How does an antibody grip a helical surface where tyrosine rings, which favor burial, sit among amide and charged side chains that need polar partners? That is the problem posed by this site on a Serratia toxin of the RelE/ParE family, from a type II toxin-antitoxin system.

Target sequence: MTDIYLTKTFQAFAARERISDATVIKAAREIRHENYEANLGGCVYKKRVARHGGGKRGGYRLLIAFREENRLFFMRGFAKSERENLSRDELAALKCLAALYLDFSPYRLYQLVNNKELKRLCDEQNSV

Starting antibody Fv: VH: QITLKESGPTLVKPTQTLTLTCTVSGFSLTSYEVHWIRQPPGKALEWLGVIWIGGAKSYNAAFMSRLTITKDNSKNQVVLTMNNMDPVDTATYYCARLNDLYLVFDYWGQGTLVTVSS VL: DIQMTQSPSSLSASVGDRVTITCKASQDIRKHLAWYQQKPGKAPKLLIYDASSRHTGVPDRFSGSGYGTDFTFTISSLQPEDIATYFCQQLYTLPFTFGQGTKLEIK

Backbone model:
Amino acid sequence: MTDIYLTKTFQAFAARERISDATVIKAAREIRHENYEANLGGCVYKKRVARHGGGKRGGYRLLIAFREENRLFFMRGFAKSERENLSRDELAALKCLAALYLDFSPYRLYQLVNNKELKRLCDEQNSV
Amino acid sequence: QITLKESGPTLVKPTQTLTLTCTVSGFSLTSYEVHWIRQPPGKALEWLGVIWIGGAKSYNAAFMSRLTITKDNSKNQVVLTMNNMDPVDTATYYCARLNDLYLVFDYWGQGTLVTVSS
Amino acid sequence: DIQMTQSPSSLSASVGDRVTITCKASQDIRKHLAWYQQKPGKAPKLLIYDASSRHTGVPDRFSGSGYGTDFTFTISSLQPEDIATYFCQQLYTLPFTFGQGTKLEIK
Repeated sequence: MTDIYLTKTFQAFAARERISDATVIKAAREIRHENYEANLGGCVYKKRVARHGGGKRGGYRLLIAFREENRLFFMRGFAKSERENLSRDELAALKCLAALYLDFSPYRLYQLVNNKELKRLCDEQNSV
Repeated sequence: QITLKESGPTLVKPTQTLTLTCTVSGFSLTSYEVHWIRQPPGKALEWLGVIWIGGAKSYNAAFMSRLTITKDNSKNQVVLTMNNMDPVDTATYYCARLNDLYLVFDYWGQGTLVTVSS
Repeated sequence: DIQMTQSPSSLSASVGDRVTITCKASQDIRKHLAWYQQKPGKAPKLLIYDASSRHTGVPDRFSGSGYGTDFTFTISSLQPEDIATYFCQQLYTLPFTFGQGTKLEIK
């Protein structure tokens, strides 16, 4: 079983861009099978995802913290049509955030989910 | 400045329902969790449960059938209700604040001894 | 549930002695362990959080160490006011669980 966590910032992005939970779960499975656009270092990965309905724009880029197979954190996303990439400072901030999230205890994660700072999705079919 | 105080009955008969109120000051229940913990005489502390800031509840499985925790943010109160009290439930009952940075109980109420006897 | 096993259950020591108490978790809790002091008739007082960090205002003679499953609490030079029960608590996951305590007496 894999725990997938969505930050508040990512949740807002997913709502605006109409990215479904199913799309997020699929991206999480692909990251665990080393299918990603780039490893940005510091346990941060960039994953390309197609637009809803297979649109003609350049799709989305998702920024994901992952180190252990049991949990992933979707921290941020952007549409390629709106910007090309992250700045150096933004990436450094994401790496700090990834280190923080990846070291949280189960209690801290329960607290953040119950306080609506994180949203938890569960992929029950993930077996490695 | 930061205080928690438990109030309620100190004597309860078997089968009765216990209601304890934790009144807090110096911090907001919209920002900090308050947990209920008890200590039977001469025994280890036992965690009872919490009501999360968002209103969800988590209880120790050993008590969950008898336990309800509620809160009123505007009154600065967290309320513990425990049904069907038994003499083994005789304990000092505490409410305690979880520190939001270090995630540890940094402030405790003075505690209230609840005796359950015929 | 994570079991916290504390030793010894009681301890007699003289003023000035070094006192060591241990706490063992039944599974890996990383650094998420606190130590408390509880005097008779009073609420617990936080001494150590995150296994080794002293809470504000706690004297330097109190220290903690450990990571994972094995943790140690030390009083480097026992003082008369240190008569109390000391106990550990894991804060890694719910339900939170506590050691049974070590009653410290001065001989």

All structures and binding outcomes here are computed, with none measured by experiment. H: and L: mark the antibody's heavy and light chains, each numbered sequentially, and residues without a prefix belong to the target. The parent is the best design so far.

## Light positions 30 and 32

L:Arg30 hydrogen-bonds to the backbone of Asp103 and Phe104 and leans on Asp103, while L:His32 rests against Ser105. What follows from changing L:Arg30 to Lys and L:His32 to Tyr?

The pair is predicted to be harmless, and the parent stays. Tyrosine keeps the Ser105 contact, but lysine finds no steady partner. Either the arginine's bonds matter little or the tyrosine offsets their loss.

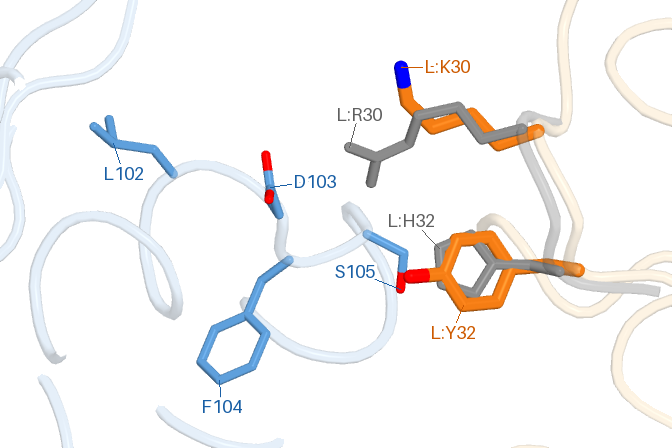
L:Arg30 to Lys and L:His32 to Tyr near Asp103, Phe104 and Ser105, with old side chains gray, new ones orange and target residues blue. Only one of the repeated predictions is pictured each time, with dashes for its possible hydrogen bonds; some don't hold up in repeat predictions, and the text doesn't count them.

## Phenylalanine at light position 94

L:Leu94 lies against Tyr107. How does the interface respond to a ring here, with L:Leu94 to Phe?

Predicted affinity falls sharply, and leucine stays. The complex cannot be modelled reliably, so there are no new contacts to inspect. A rigid ring may not fit the space that leucine fills.

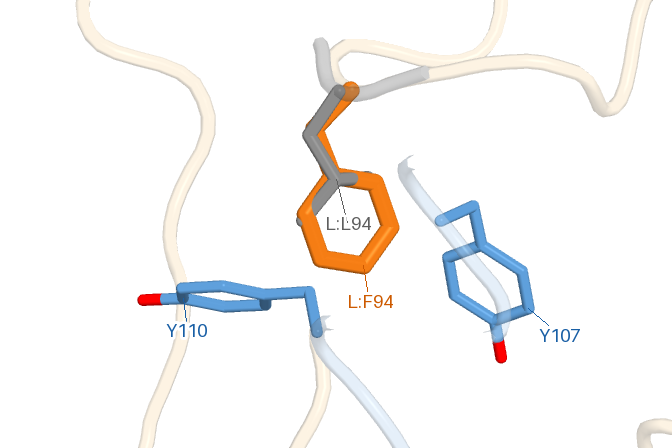
L:Leu94 to Phe, with Tyr107 and Tyr110.

## Tryptophan at light position 94

What about L:Leu94 to Trp, which exchanges the same contact with Tyr107 for a double ring?

This too is a far poorer predicted binder, with no dependable bound structure, and it is set aside. Both aromatic replacements are hydrophobic, which suggests that size or shape is the constraint.

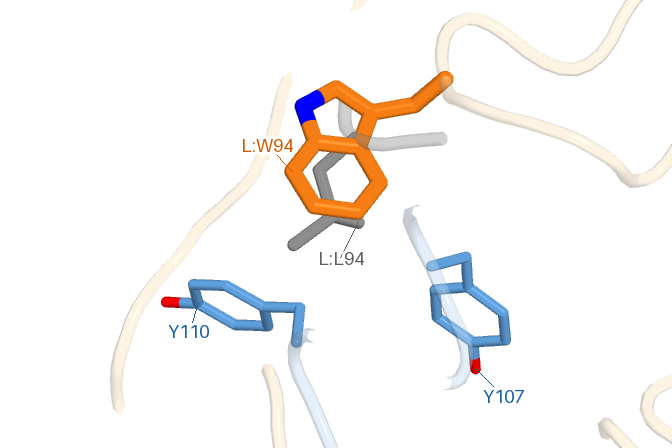
L:Leu94 to Trp, with Tyr107 and Tyr110.

## Threonine at heavy position 58

H:Ser58 has no lasting contact with the target. Does one added methyl group, from H:Ser58 to Thr, make a difference?

The substitution is predicted to be helpful, and this design becomes the parent. Both the threonine and L:Leu94 now touch Tyr110, although H:His35 loses its hydrogen bond to Tyr107. Covering a second target tyrosine probably outweighs that loss.

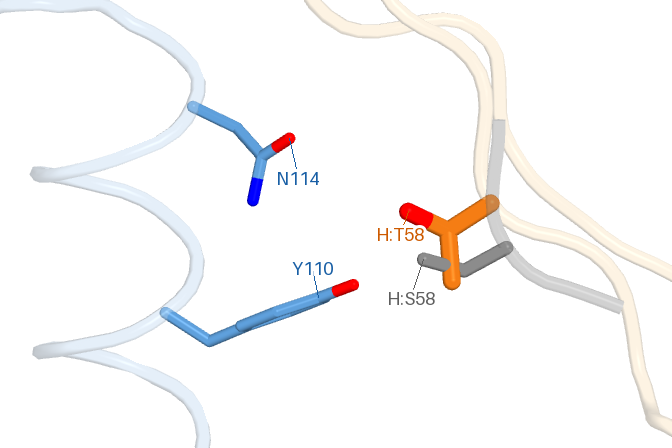
H:Ser58 to Thr, with Tyr110 and Asn114.

## Valine at heavy position 52

H:Trp52 spreads across Tyr107, Tyr110, Gln111 and Asn114. What happens when it shrinks, with H:Trp52 to Val?

Predicted affinity is about level, so the parent is retained. Valine reaches only Tyr110 and Asn114, and contacts from H:His35 to Tyr107, H:Thr58 to Tyr110 and L:Arg30 to Phe104 disappear. In exchange, H:Ala56 meets Asn114, and backbone hydrogen bonds link H:Gly54 to Asn115 and H:Asp100 to Arg108. The gains and losses appear to cancel.

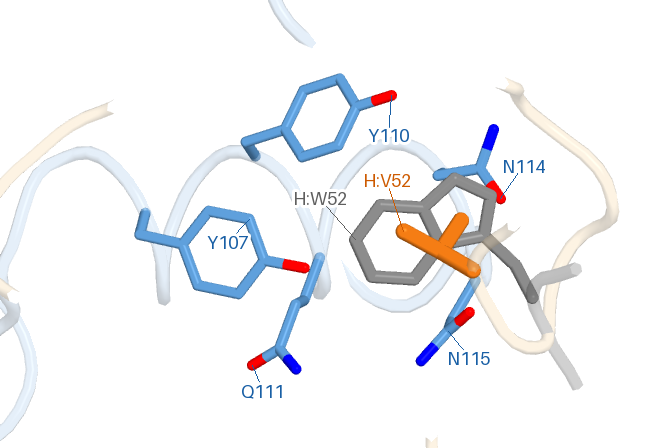
H:Trp52 to Val, with Tyr107, Tyr110, Gln111 and Asn114.

## Heavy positions 35 and 98

H:His35 and H:Leu98 both press against Tyr107. How does the design fare with H:His35 to Val and H:Leu98 to Met together?

The pair is predicted to be very harmful and is dropped. No trustworthy binding arrangement emerges. Reshaping the pocket around Tyr107 is a plausible cause, but neither substitution can be blamed individually.

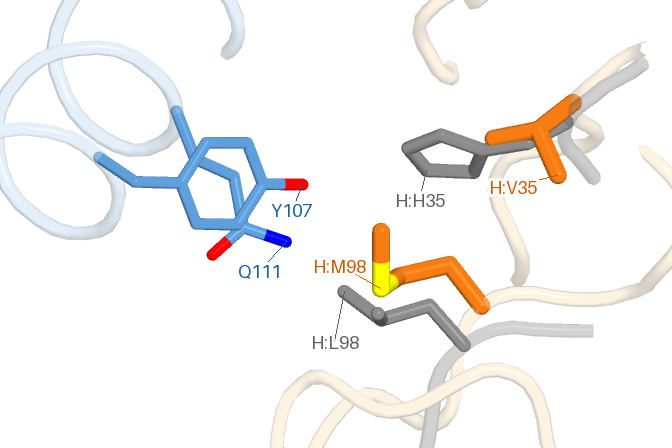
H:His35 to Val and H:Leu98 to Met, with Tyr107 and Gln111.

## Phenylalanine at heavy position 52

The parent still has tryptophan against Tyr107, Tyr110, Gln111 and Asn114. What would you expect from a single ring, H:Trp52 to Phe?

Predicted affinity rises, giving a new parent. Phenylalanine keeps all those partners, while H:Ile53 meets Asn115, H:Gly54 forms a backbone hydrogen bond to it, and H:Ala56 touches Asn114. H:His35 slips off Tyr107. The intermediate size seems to let the loop settle against the helix, as valine does, while preserving the coverage that valine gives up.

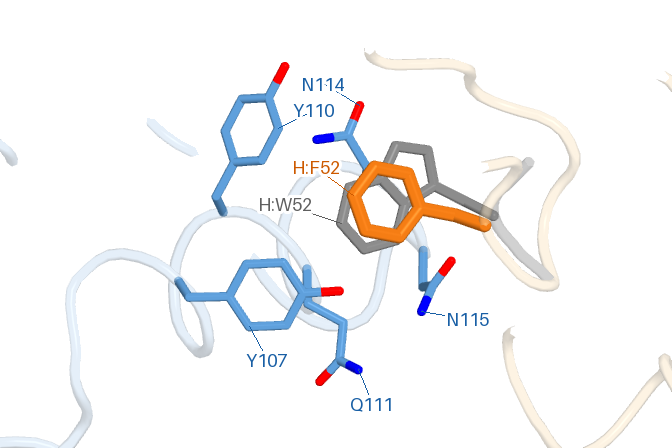
H:Trp52 to Phe, with Tyr107, Tyr110, Gln111, Asn114 and Asn115.

## Tryptophan at heavy position 58

In this parent, H:Thr58 both touches Tyr110 and hydrogen-bonds to it. What does a broader surface, H:Thr58 to Trp, do here?

It makes a poorer predicted binder, so threonine stays. Tryptophan contacts Tyr110 without the hydrogen bond. H:Phe52 also loses Asn114, and H:Ile53 and H:Gly54 lose Asn115, as though the bulk lifts the loop away.

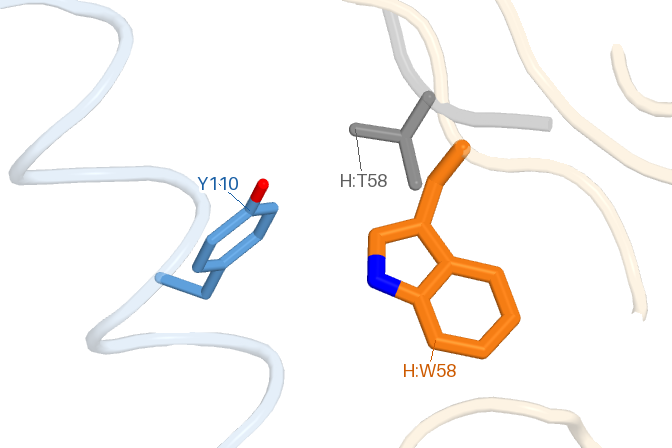
H:Thr58 to Trp, with Tyr110.

## Heavy position 33

H:Glu33 hydrogen-bonds to Tyr107 and Gln111 and lies against the latter. Can a hydroxyl stand in for its carboxylate, with H:Glu33 to Tyr?

The substitution is predicted to be harmful and is not kept. Tyrosine touches Gln111 and bonds to Asn115, and H:His35 regains Tyr107. However, the glutamate's bonds vanish, along with a bond from H:Asp100 to Gln111 and the hold of H:Ile53 and H:Gly54 on Asn115. A carboxylate, with two accepting oxygens, is probably better suited to bridging Tyr107 and Gln111.

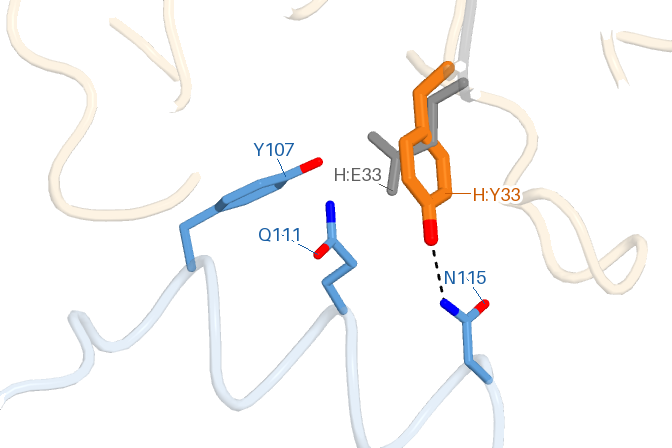
H:Glu33 to Tyr, with Tyr107, Gln111 and Asn115.

## Heavy positions 54 and 100

H:Gly54 makes a backbone hydrogen bond to Asn115. H:Asp100 has a salt bridge and a backbone hydrogen bond with Arg108, plus a bond to Gln111. Where do H:Gly54 to Leu and H:Asp100 to Asn take the design?

It is a better predicted binder, and both substitutions enter the parent. Leucine trades the backbone bond for packing against Asn115 and Lys116. Asparagine keeps only the backbone bond to Arg108, and H:Leu101 adds another. These additions may outweigh the lost salt bridge and hydrogen bonds, though the credit cannot be divided between the substitutions.

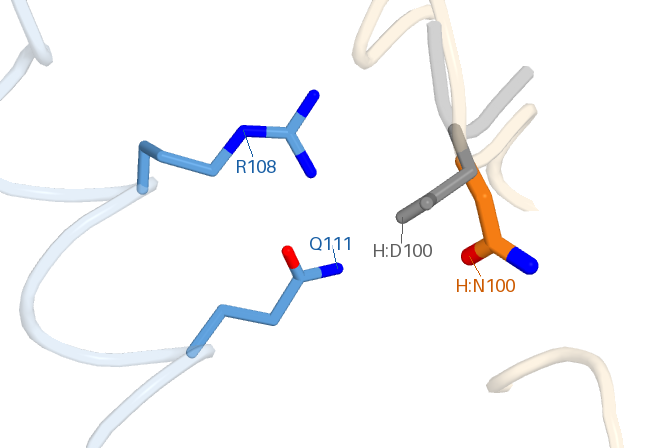
H:Asp100 to Asn, with Arg108 and Gln111.

## Heavy positions 33 and 52

H:Glu33 bridges Tyr107 and Gln111, and H:Phe52 covers both, along with Tyr110 and Asn114. What if each carries a hydroxyl, through H:Glu33 to Ser and H:Phe52 to Tyr?

Predicted affinity falls steeply, and the parent stands. Serine only grazes Tyr107, while the new tyrosine and H:Thr58 both lose Tyr110. The bond from H:Leu101 to Arg108 also goes, though L:Thr93 gains contact with Pro106. Losing the glutamate bridge again is a likely cost, but the hydroxyl added to the ring may contribute.

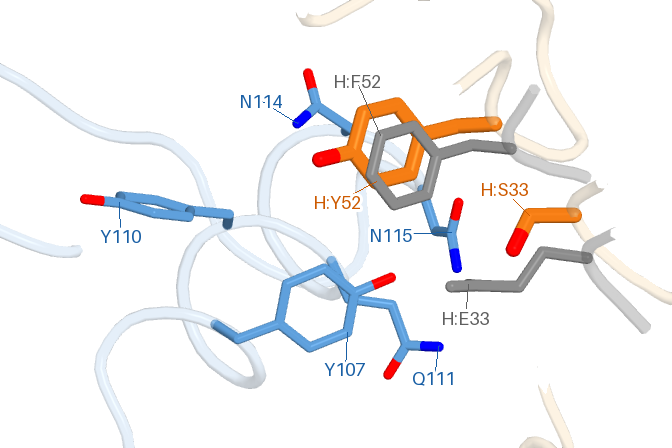
H:Glu33 to Ser and H:Phe52 to Tyr, with Tyr107, Tyr110, Gln111 and Asn114.

## Heavy position 101

H:Leu101 makes a backbone hydrogen bond with Arg108. Does a polar side chain, from H:Leu101 to Gln, alter the picture?

The change is predicted to be harmless, but it is not carried forward. The bond persists, as one independent of the side chain can, and H:Asn100 gains a hydrogen bond to Gln111 without evident benefit.

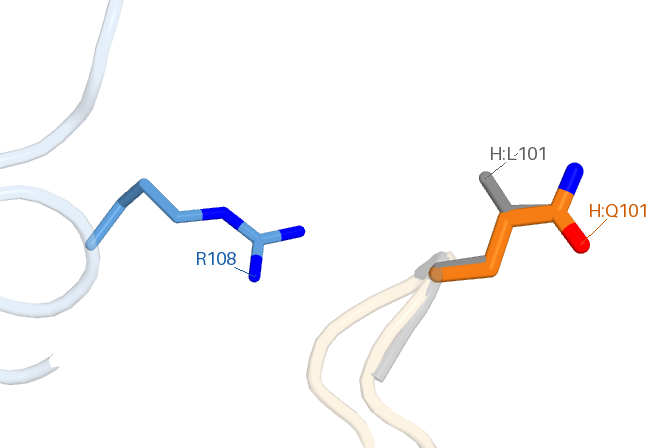
H:Leu101 to Gln, with Arg108.

## Heavy position 56

H:Ala56 sits against Asn114. What comes of pairing amide with amide, through H:Ala56 to Asn?

Predicted affinity hardly moves, and alanine remains. Asparagine keeps the contact and adds a hydrogen bond to Asn114, which may merely replace bonds that both amides would make with water.

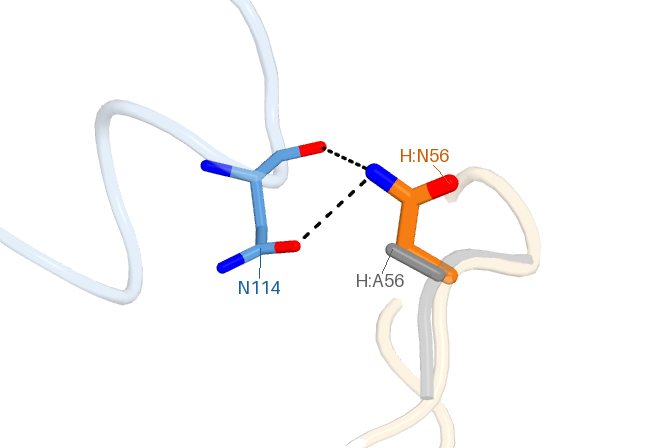
H:Ala56 to Asn, with Asn114.

## Serine at light position 93

L:Thr93 lightly brushes Pro106 and Tyr107. What is the effect of removing its methyl group, with L:Thr93 to Ser?

Predicted binding is essentially unchanged, and threonine is kept. Serine makes the same glancing contacts, suggesting that the methyl contributes little.

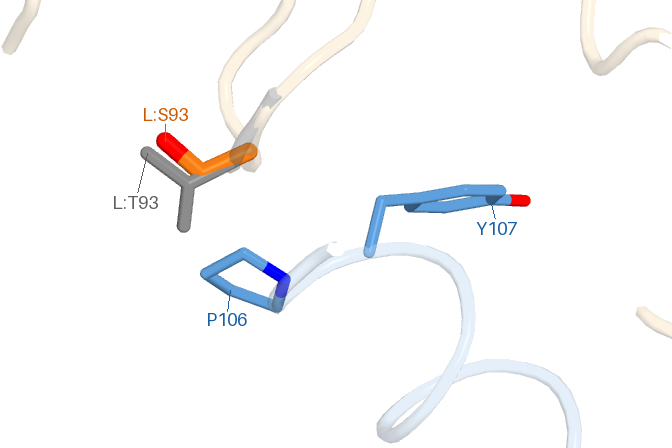
L:Thr93 to Ser, with Pro106 and Tyr107.

## Isoleucine at light position 93

And what if that neighbor of Pro106 and Tyr107 becomes larger and nonpolar, with L:Thr93 to Ile?

This is also predicted to be harmless, and the parent stays. Isoleucine sits more firmly on Pro106, yet the position seems indifferent among the side chains tried.

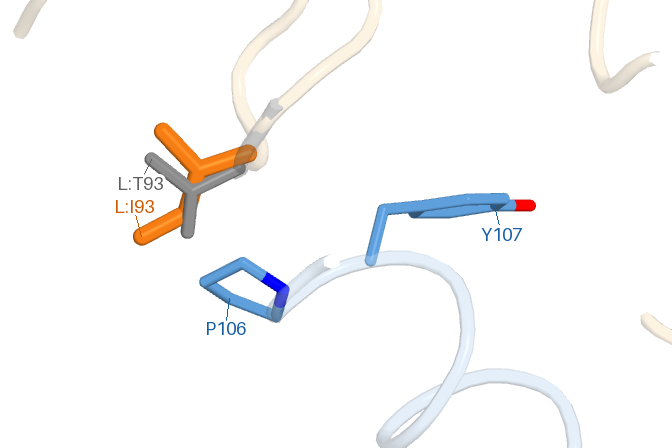
L:Thr93 to Ile, with Pro106 and Tyr107.

## What the predictions favor

The best design combines H:Trp52 to Phe, H:Gly54 to Leu, H:Ser58 to Thr and H:Asp100 to Asn. It is a far better predicted binder than the start, with a confidently modelled interface.

Its sequence: VH: QITLKESGPTLVKPTQTLTLTCTVSGFSLTSYEVHWIRQPPGKALEWLGVIFILGAKTYNAAFMSRLTITKDNSKNQVVLTMNNMDPVDTATYYCARLNNLYLVFDYWGQGTLVTVSS VL: DIQMTQSPSSLSASVGDRVTITCKASQDIRKHLAWYQQKPGKAPKLLIYDASSRHTGVPDRFSGSGYGTDFTFTISSLQPEDIATYFCQQLYTLPFTFGQGTKLEIK

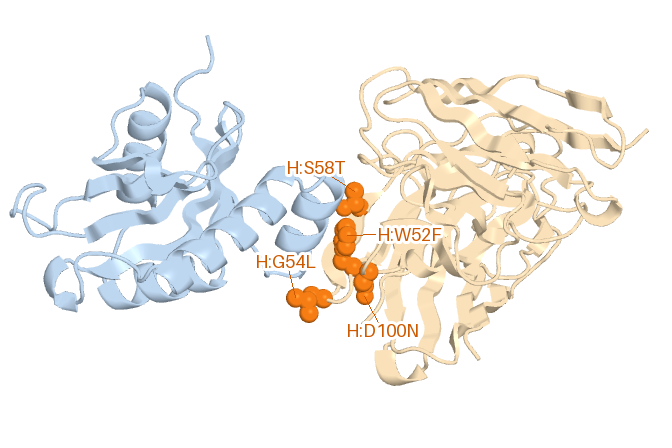
The final complex, with the target pale blue, the antibody pale orange and side chains that differ from the start as orange spheres.

So what does this target want? The predictions favor enclosing Tyr107 with the nonpolar side chains of L:Leu94, L:Phe96, H:Leu98 and H:Leu103, while the carboxylate of H:Glu33 links it to Gln111. They prefer a single ring at H:Phe52, spanning both tyrosines, and a small branched side chain with a hydroxyl at H:Thr58, beside Tyr110. Nonpolar H:Leu54 against Asn115 and Lys116 and neutral H:Asn100 by Arg108 are favored as a pair. Backbone hydrogen bonds to Arg108, and from L:Tyr92 to Tyr107, support this core, while L:Thr93, H:Ala56 and H:Leu101 tolerate the alternatives tried.

The predictions argue against aromatic bulk in place of L:Leu94 or H:Thr58, against replacing H:His35 and H:Leu98 together with valine and methionine, and against giving up the H:Glu33 bridge.